# Reading a nanobody interface on a DjlA-type domain

The target is a co-chaperone DjlA N-terminal domain-containing protein from Maribacter, possibly just one domain of it. The binder is a 118-residue nanobody, numbered sequentially. All structures and outcomes here are computed, not measured.

Target sequence: MEFNLAEKLAIVKMIYSMVYADGVVHKGEINEVSKLMNVIDFDSNHIQFAQNIEKQQSVAILQEMTQEKKIALTRILEDIAKADGFVHEKETELLNSLYTALEV

Starting nanobody: QVKLEESGGGLVQAGGSLRLSCAASGRTFSIFAMGWFRQTPGKERELVAAIYGSDGTPHYADSVKGRFTISRDNAKSTVYLQMNSLKPEDTAVYYCAAVARDSDEIYWGPGTQVTVSS

Folding the sequences together gives this model.
């Protein structure tokens, strides 16, 4: 299953929103970006473009995806969130809000 | 397909101004975002400014805030970068870039050289 470029940018924006949920840049962010690059084949130019998309616009892109792509996205996000062995409350709230918007 | 063409680069003295233009042609109605990257030899491209969405929300790198202004003319499918108070460290090749909603790749222009002499 392949995400198109707009979908990939929106996904990276959601990852950054999860990482920045408390307003602080964490060293683990680099590791999560690396995992995402392996899954979606993203480079640093894509990341720079994605970081600045407005959240509402990124959600609109994701809402247009097929149900299969939406389910694949939830698995990716949960795998990243569980990589630390602990999921923070703000990350859980952000994921739940996203899942509601995607109807998954 | 989207095709991008930059213009307006050149040589300018420190403290001076330049205005870059990027004209888009082809399937321009699908463009989601446009922006400017710059690159010096041996370094990765750096996002300078971008404009997103139909309402044109701008974003700027910290190094250019207050000096550069990005704008868009939707009727001409053209994005501009007004560069004021230029410094020698702004010397780079400036590339226009675009993302379409249904694209698999970032569209790039061929680049335009900006040289700021001290």
């Amino acid at each position: 299953m392949e995400f198109n470029l707009a979908e990939k940018l929106a996904i990276v924006k959601m990852i950054y929103s999860m990482v920045y949920a408390d307003g602080v840049v964490h060293k683990g962010e680099i590791n999560e970006v690396s995992k995402l690059m392996n899954v979606i084949d993203f480079d640093s130019n894509h990341i720079q473009f994605a970081q600045n998309i407005e959240k509402q616009q990124s959600v609109a892109i994701l809402q247009e995806m097929t149900q299969e792509k939406k389910i694949a996205l939830t698995r990716i996000l949960e795998d990243i969130a569980k990589a630390d062995g602990f999921v923070h409350e703000k990350e859980t709230e952000l994921l739940n809000s996203l899942y509601t918007a995607l109807e998954v | 397909q989207v095709k991008l063409e930059e213009s307006g680069g050149g040589l300018v003295q420190a403290g001076g101004s330049l205005r870059l233009s990027c004209a888009a042609s082809g399937r321009t109605f699908s463009i989601f975002a446009m922006g400017w990257f710059r690159q010096t030899p041996g370094k990765e491209r750096e996002l300078v400014a971008a404009i997103y969405g139909s309402d044109g929300t701008p974003h700027y790198a910290d190094s250019v805030k207050g000096r550069f202004t990005i704008s868009r003319d939707n009727a001409k499918s053209t994005v501009y970068l007004q560069m004021n108070s230029l410094k020698p460290e702004d010397t780079a090749v400036y590339y226009c870039a675009a993302v379409a909603r249904d694209s698999d790749e970032i569209y790039w222009g061929p680049g335009t050289q900006v040289t700021v002499s001290s």

The starting design surrounds the target's helical F49 with binder F37, Y52, A97, V99 and I106. Its CDR1 loop rests on target I53 and I61, CDR2 covers target N52 to E54, and CDR3 reaches target L5 and H46. The framework hydrogen-bonds to target S44 and Q48.

Each candidate makes replacements in the incumbent, the best design so far, and is compared with it.

## Candidate 1

Problem: Binder G53 grazes target Q57, T57 leans on target E54, and S103 shares a backbone hydrogen bond with target L5. What do G53Y, T57H and S103R do?

Solution: They are predicted to impair binding greatly, and no reliable pose emerges. Three larger side chains may crowd the interface.

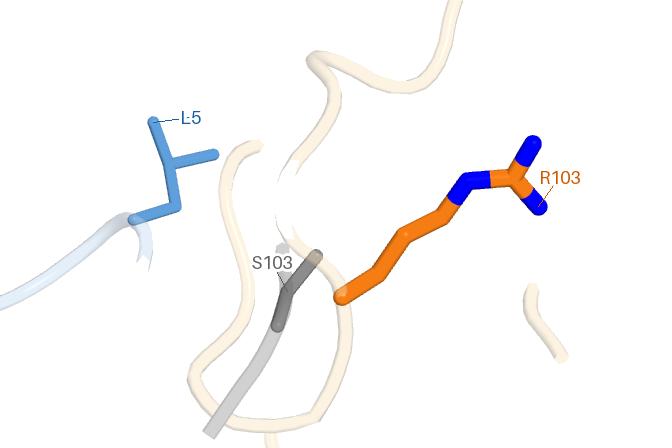
Binder S103R near target L5, with the old side chain gray, the new one orange and target residues blue. Throughout, dashed lines are the polar contacts of just the one model drawn; the text follows the consensus of the predictions, so the two can differ.

## Candidate 2

Problem: Binder M34 in CDR1 brushes target F49, and A100 in CDR3 brushes target A6. How do M34V and A100L fare?

Solution: They come out behind in the prediction. V34 has no lasting contact, and L100 still only brushes target A6. The framework loses contacts with target S44, N45 and Q48, suggesting a shifted fit.

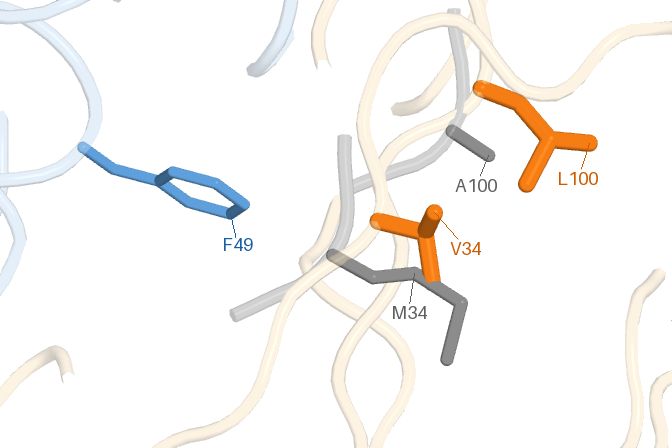
Binder A100L and M34V, with target F49.

## Candidate 3

Problem: Binder S103 bonds to the backbone of target L5, while I106 lies against target N45, H46 and F49. What follows from S103A and I106A?

Solution: The pair is computed to be unfavorable. A103 keeps the backbone bond, but A106 merely skims target L5. Packing lost without compensation is the likely cost.

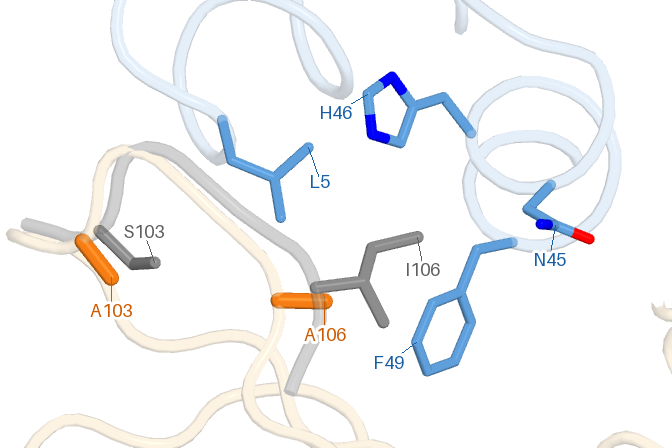
Binder I106A and S103A, with target L5, N45, H46 and F49.

## Candidate 4

Problem: Binder F32 covers target I53 and I61. Y52 covers target F49, N52 and I53 and bonds to that F49's backbone, while I106 meets target N45, H46 and F49. What about F32Y, Y52F and I106P?

Solution: The calculation strongly disfavors them and finds no dependable pose. Losing the Y52 hydroxyl, adding one beside hydrophobic residues, or constraining CDR3 with proline could each contribute.

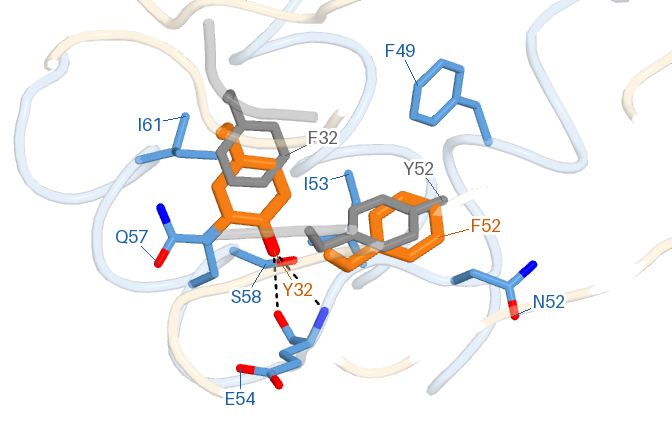
Binder Y52F and F32Y, with target F49, N52, I53, E54, Q57, S58 and I61.

## Candidate 5

Problem: Binder A100 lightly touches target A6, and I106 rests on target N45, H46 and F49. How do A100N and I106V compare?

Solution: They come out far behind in the prediction, with their placement uncertain. The old contacts do not explain so large an effect.

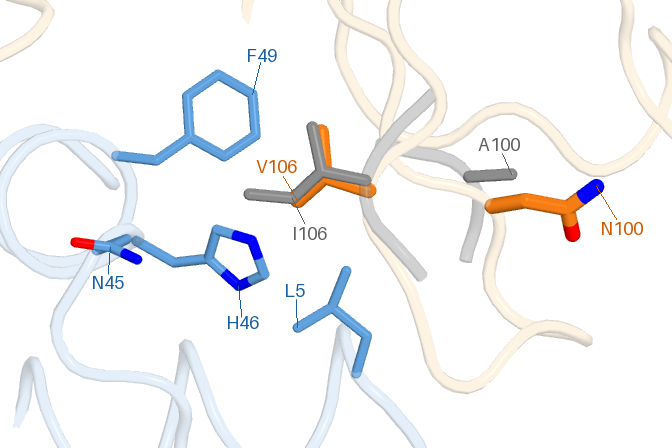
Binder I106V and A100N, with target L5, N45, H46 and F49.

## Candidate 6

Problem: Binder A97 sits against target F49, and S103 bonds to target L5. What is the effect of A97V and S103L?

Solution: They are computed to be highly unfavorable, and the complex is unresolved. These close approaches may leave little room for branched side chains.

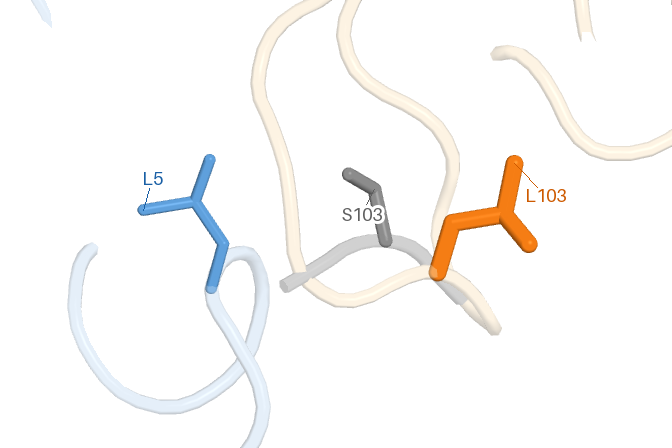
Binder S103L beside target L5.

## Candidate 7

Problem: Binder D55 and P58 in CDR2 make no consistent contact, and A100 brushes target A6. What do D55E, P58I and A100L bring?

Solution: They are predicted to improve binding, and this becomes the incumbent. E55 just reaches target Q57, I58 stays clear, and L100 skims target L5. Binder R101 trades its salt bridge with target E64 for a backbone bond to target L5, and D104 gains a hydrogen bond to target H46. A reseated CDR3 may explain the gain, though no single replacement can be credited.

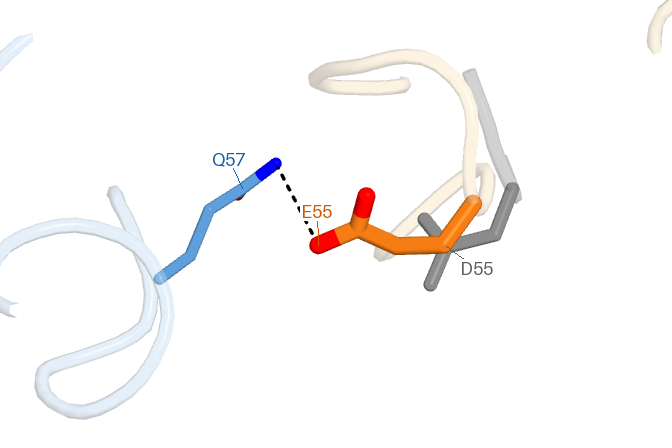
Binder D55E near target Q57, with the old binder laid onto the new pose.

## Candidate 8

Problem: Binder F32 now covers target A6, L9, I53 and I61, while L100 skims target L5. How do F32Y and L100Q fare?

Solution: They are strongly disfavored by the calculation, which yields no trustworthy pose. Both bring polar groups toward hydrophobic surface, a plausible penalty.

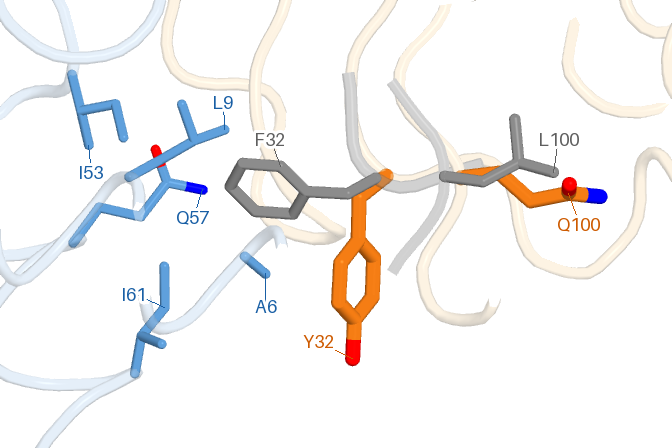
Binder F32Y and L100Q laid onto the earlier design's pose, with target A6, L9, I53, Q57 and I61.

## Candidate 9

Problem: Binder F32 fills that same hydrophobic patch, and R101 bonds to target L5 and leans on target A6. What about F32M and R101N?

Solution: They are predicted to impair binding severely. M32 keeps only target I53 and I61, and N101 makes glancing contacts. Binder S103 takes over the bond to target L5, but D104 loses its bond to target H46. Methionine may cover the patch less well than a ring.

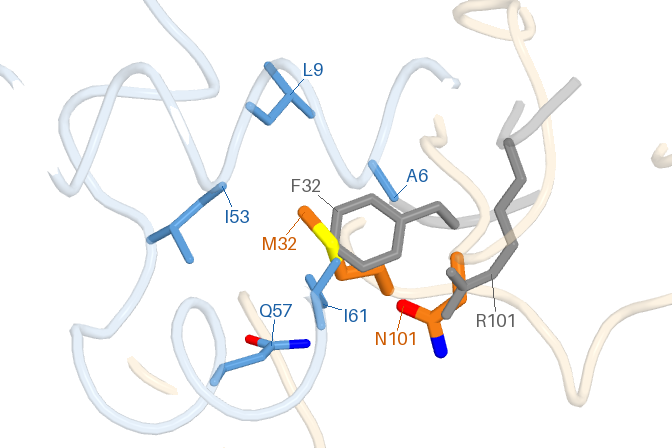
Binder F32M and R101N, with target A6, L9, I53, Q57 and I61.

## Candidate 10

Problem: Binder Y52 lies across target F49, N52 and I53 and hydrogen-bonds to target F49 and Q57. L100 skims target L5. What follows from Y52D and L100R?

Solution: They come out far behind in the prediction, without a credible pose. Aspartate probably cannot replace the ring's packing, and both new charges may be costly to bury.

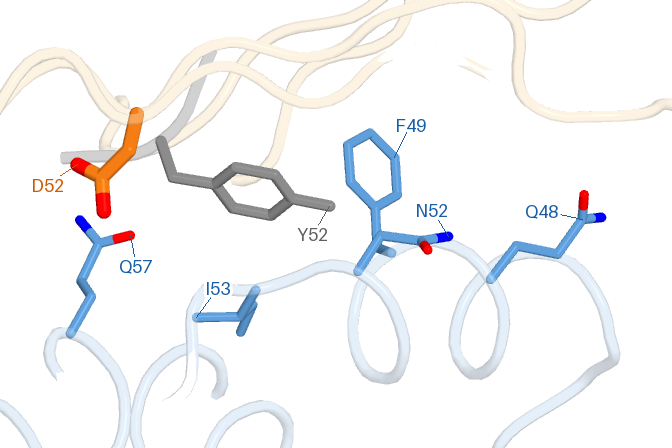
Binder Y52D laid onto the earlier design's pose, with target Q48, F49, N52, I53 and Q57.

## Candidate 11

Problem: Binder H59 presses against and hydrogen-bonds to target N52, while S103 grazes target L5. What do H59Q and S103M do?

Solution: They are computed to be very unfavorable, and no clear pose forms. Glutamine may miss histidine's geometry, or methionine may crowd the loop.

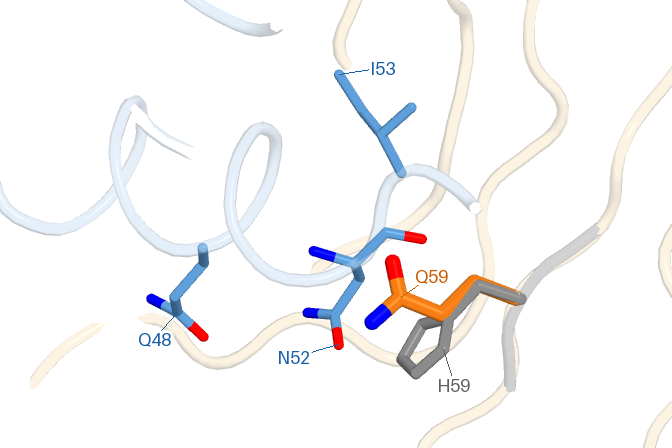
Binder H59Q laid onto the earlier design's pose, with target Q48, N52 and I53.

## Candidate 12

Problem: Binder F32 covers its hydrophobic patch, E55 brushes target Q57, and I106 meets target N45, H46 and F49. How do F32Q, E55T and I106T compare?

Solution: The calculation disfavors them heavily and cannot place the binder reliably. Losing the ring at 32 is one plausible cause.

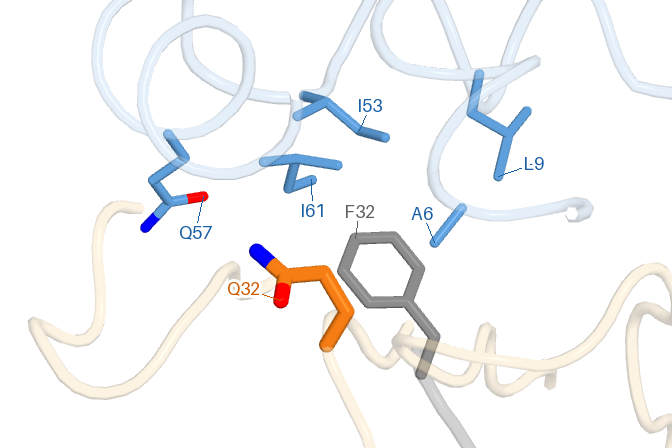
Binder F32Q, with target A6, L9, I53, Q57 and I61.

## Candidate 13

Problem: Binder M34 brushes target F49, and I106 rests on target N45, H46 and F49. What is the effect of M34V and I106S?

Solution: The pair is favored by the calculation and becomes the incumbent. V34 still brushes target F49, while S106 makes a backbone hydrogen bond with target H46. Binder V99 gains packing on target H46, and Y52 bonds to the backbone of target I53. These gains seem to outweigh lost packing on target N45 and binder D104's approach to the like-charged target D41. M34V also appeared in candidate 2, so context seems to matter.

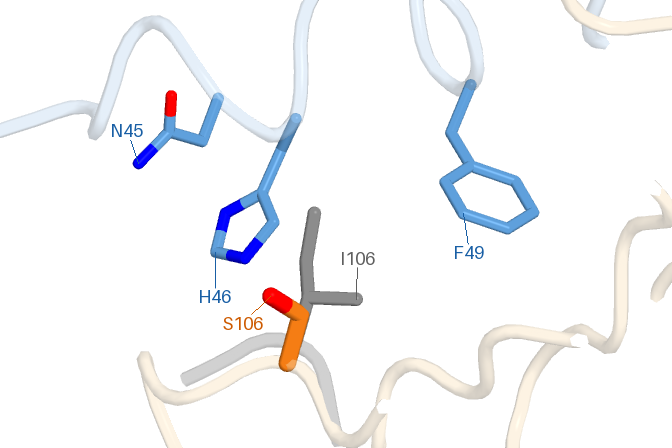
Binder I106S, with target N45, H46 and F49.

## Candidate 14

Problem: Binder S103 grazes target L5. D104 forms a salt bridge with target K8, sits near target D41 and, like S106, bonds to target H46. What do S103G, D104N and S106I bring?

Solution: They are predicted to impair binding. G103 bonds to the backbone of target L5 and I106 regains its old packing, but N104 only skims target F3, N4 and L5. Losing the salt bridge and both bonds to target H46 probably outweighs the relief from repulsion.

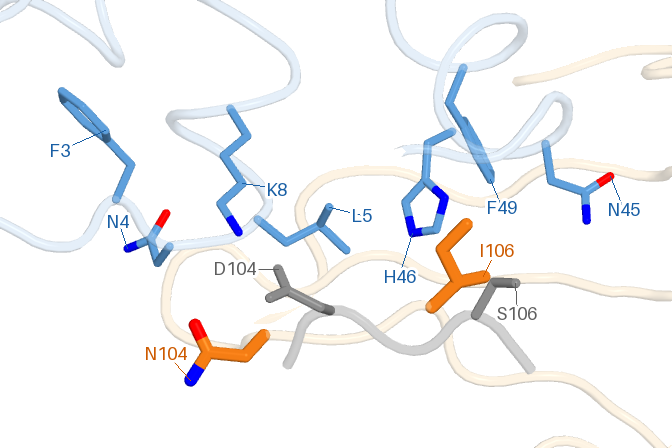
Binder D104N and S106I, with target F3, N4, L5, K8, N45, H46 and F49.

## Candidate 15

Problem: Binder G53 grazes target Q57, and E55 now hydrogen-bonds to it. What about G53T and E55Y?

Solution: They come out behind in the prediction. T53 makes no steady contact, Y55 lies against target Q56 and Q57, and binder Y52 loses its bond to target I53. The added packing apparently does not repay the lost hydrogen bonds.

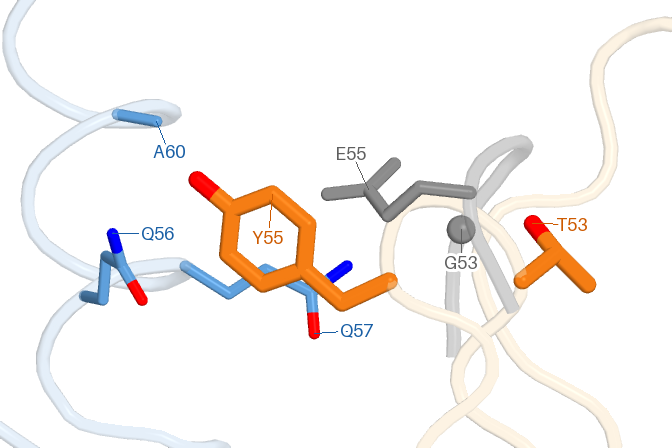
Binder E55Y and G53T, with target Q56, Q57 and A60.

## Candidate 16

Problem: Binder Y52 bonds to target F49, I53 and Q57 while covering target F49, N52 and I53. S103 grazes target L5. How do Y52L and S103Q fare?

Solution: They are computed to be strongly unfavorable. Q103 bonds to the backbone of target L5, but L52 keeps only packing on target F49 and N52. Hydrophobic bulk alone seems a poor substitute for tyrosine's hydrogen bonding.

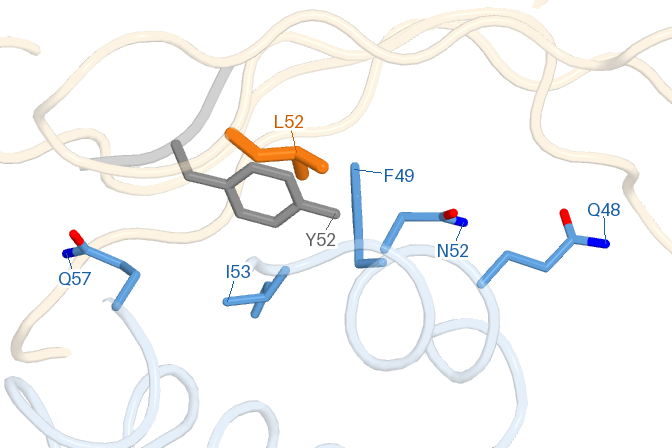
Binder Y52L, with target Q48, F49, N52, I53 and Q57.

## Candidate 17

Problem: Binder H59 bonds to target N52, and D104 engages target K8 and H46. What follows from H59Y and D104I?

Solution: They are predicted to impair binding greatly, leaving the pose in doubt. Isoleucine cannot form the salt bridge, and tyrosine may be too large beside target N52.

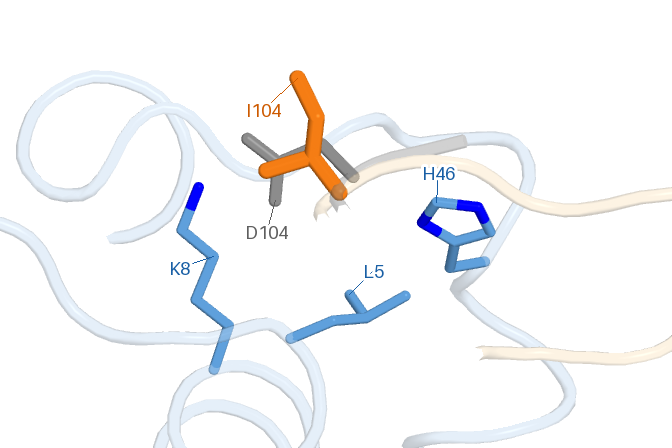
Binder D104I laid onto the earlier design's pose, with target L5, K8 and H46.

## Candidate 18

Problem: Binder R101 bonds to the backbone of target L5 and leans on target A6, while S103 grazes target L5. What do R101Y and S103G do?

Solution: They come out ahead in the prediction and are carried forward. Y101 makes a backbone hydrogen bond with target N4, and G103 takes over the bond to target L5. Binder V99 picks up target A6 and L9 as F32 releases them, and the S106 side chain bonds to target H46. Glycine may let CDR3 settle closer, although its effect is not isolated.

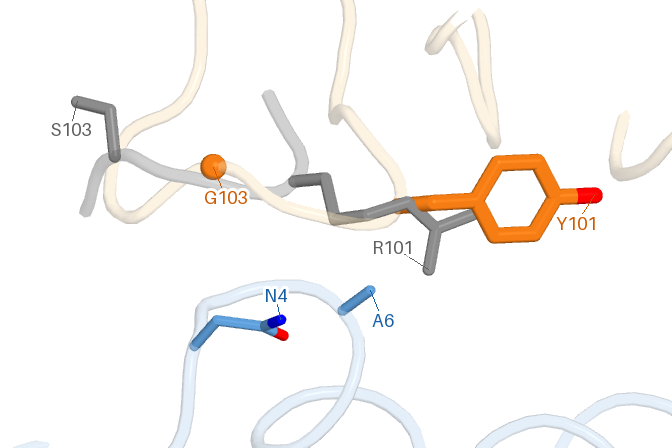
Binder R101Y and S103G, with target N4 and A6.

## The resulting design

Candidate 18 is the best overall, with a confidently modelled interface, and comes out far ahead of the start in the prediction. It carries M34V, D55E, P58I, A100L, R101Y, S103G and I106S.

Final nanobody: QVKLEESGGGLVQAGGSLRLSCAASGRTFSIFAVGWFRQTPGKERELVAAIYGSEGTIHYADSVKGRFTISRDNAKSTVYLQMNSLKPEDTAVYYCAAVLYDGDESYWGPGTQVTVSS

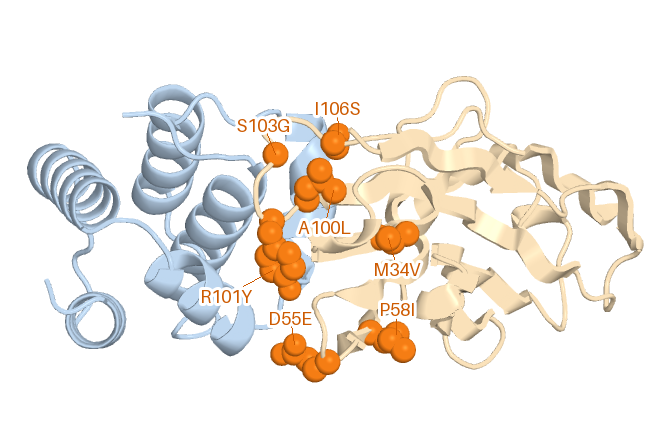
The whole final complex, with the target pale blue, the binder pale orange and side chains that differ from the start as orange spheres.

## What this target wants

Because replacements came in groups, these preferences are inferences. The predictions favor nonpolar packing around target F49, supplied by binder A33, F37, A97 and V99, with V99 also covering target L5, A6 and L9. They favor phenylalanine at binder 32 against target I53 and I61, tyrosine at 52 for both packing and hydrogen bonding, and histidine at 59 against target N52. Framework R45 and L47 hold target Q48 throughout the endpoints of the run.

In CDR3, the predictions favor backbone bonds from Y101 and a compact G103 to target N4 and L5, with serine at 106 bonding to target H46.

They disfavor the candidates that replace binder F32, Y52, H59 or D104, enlarge 53 or 103, or put polar side chains at 100. Added bulk that costs hydrogen bonds is best avoided.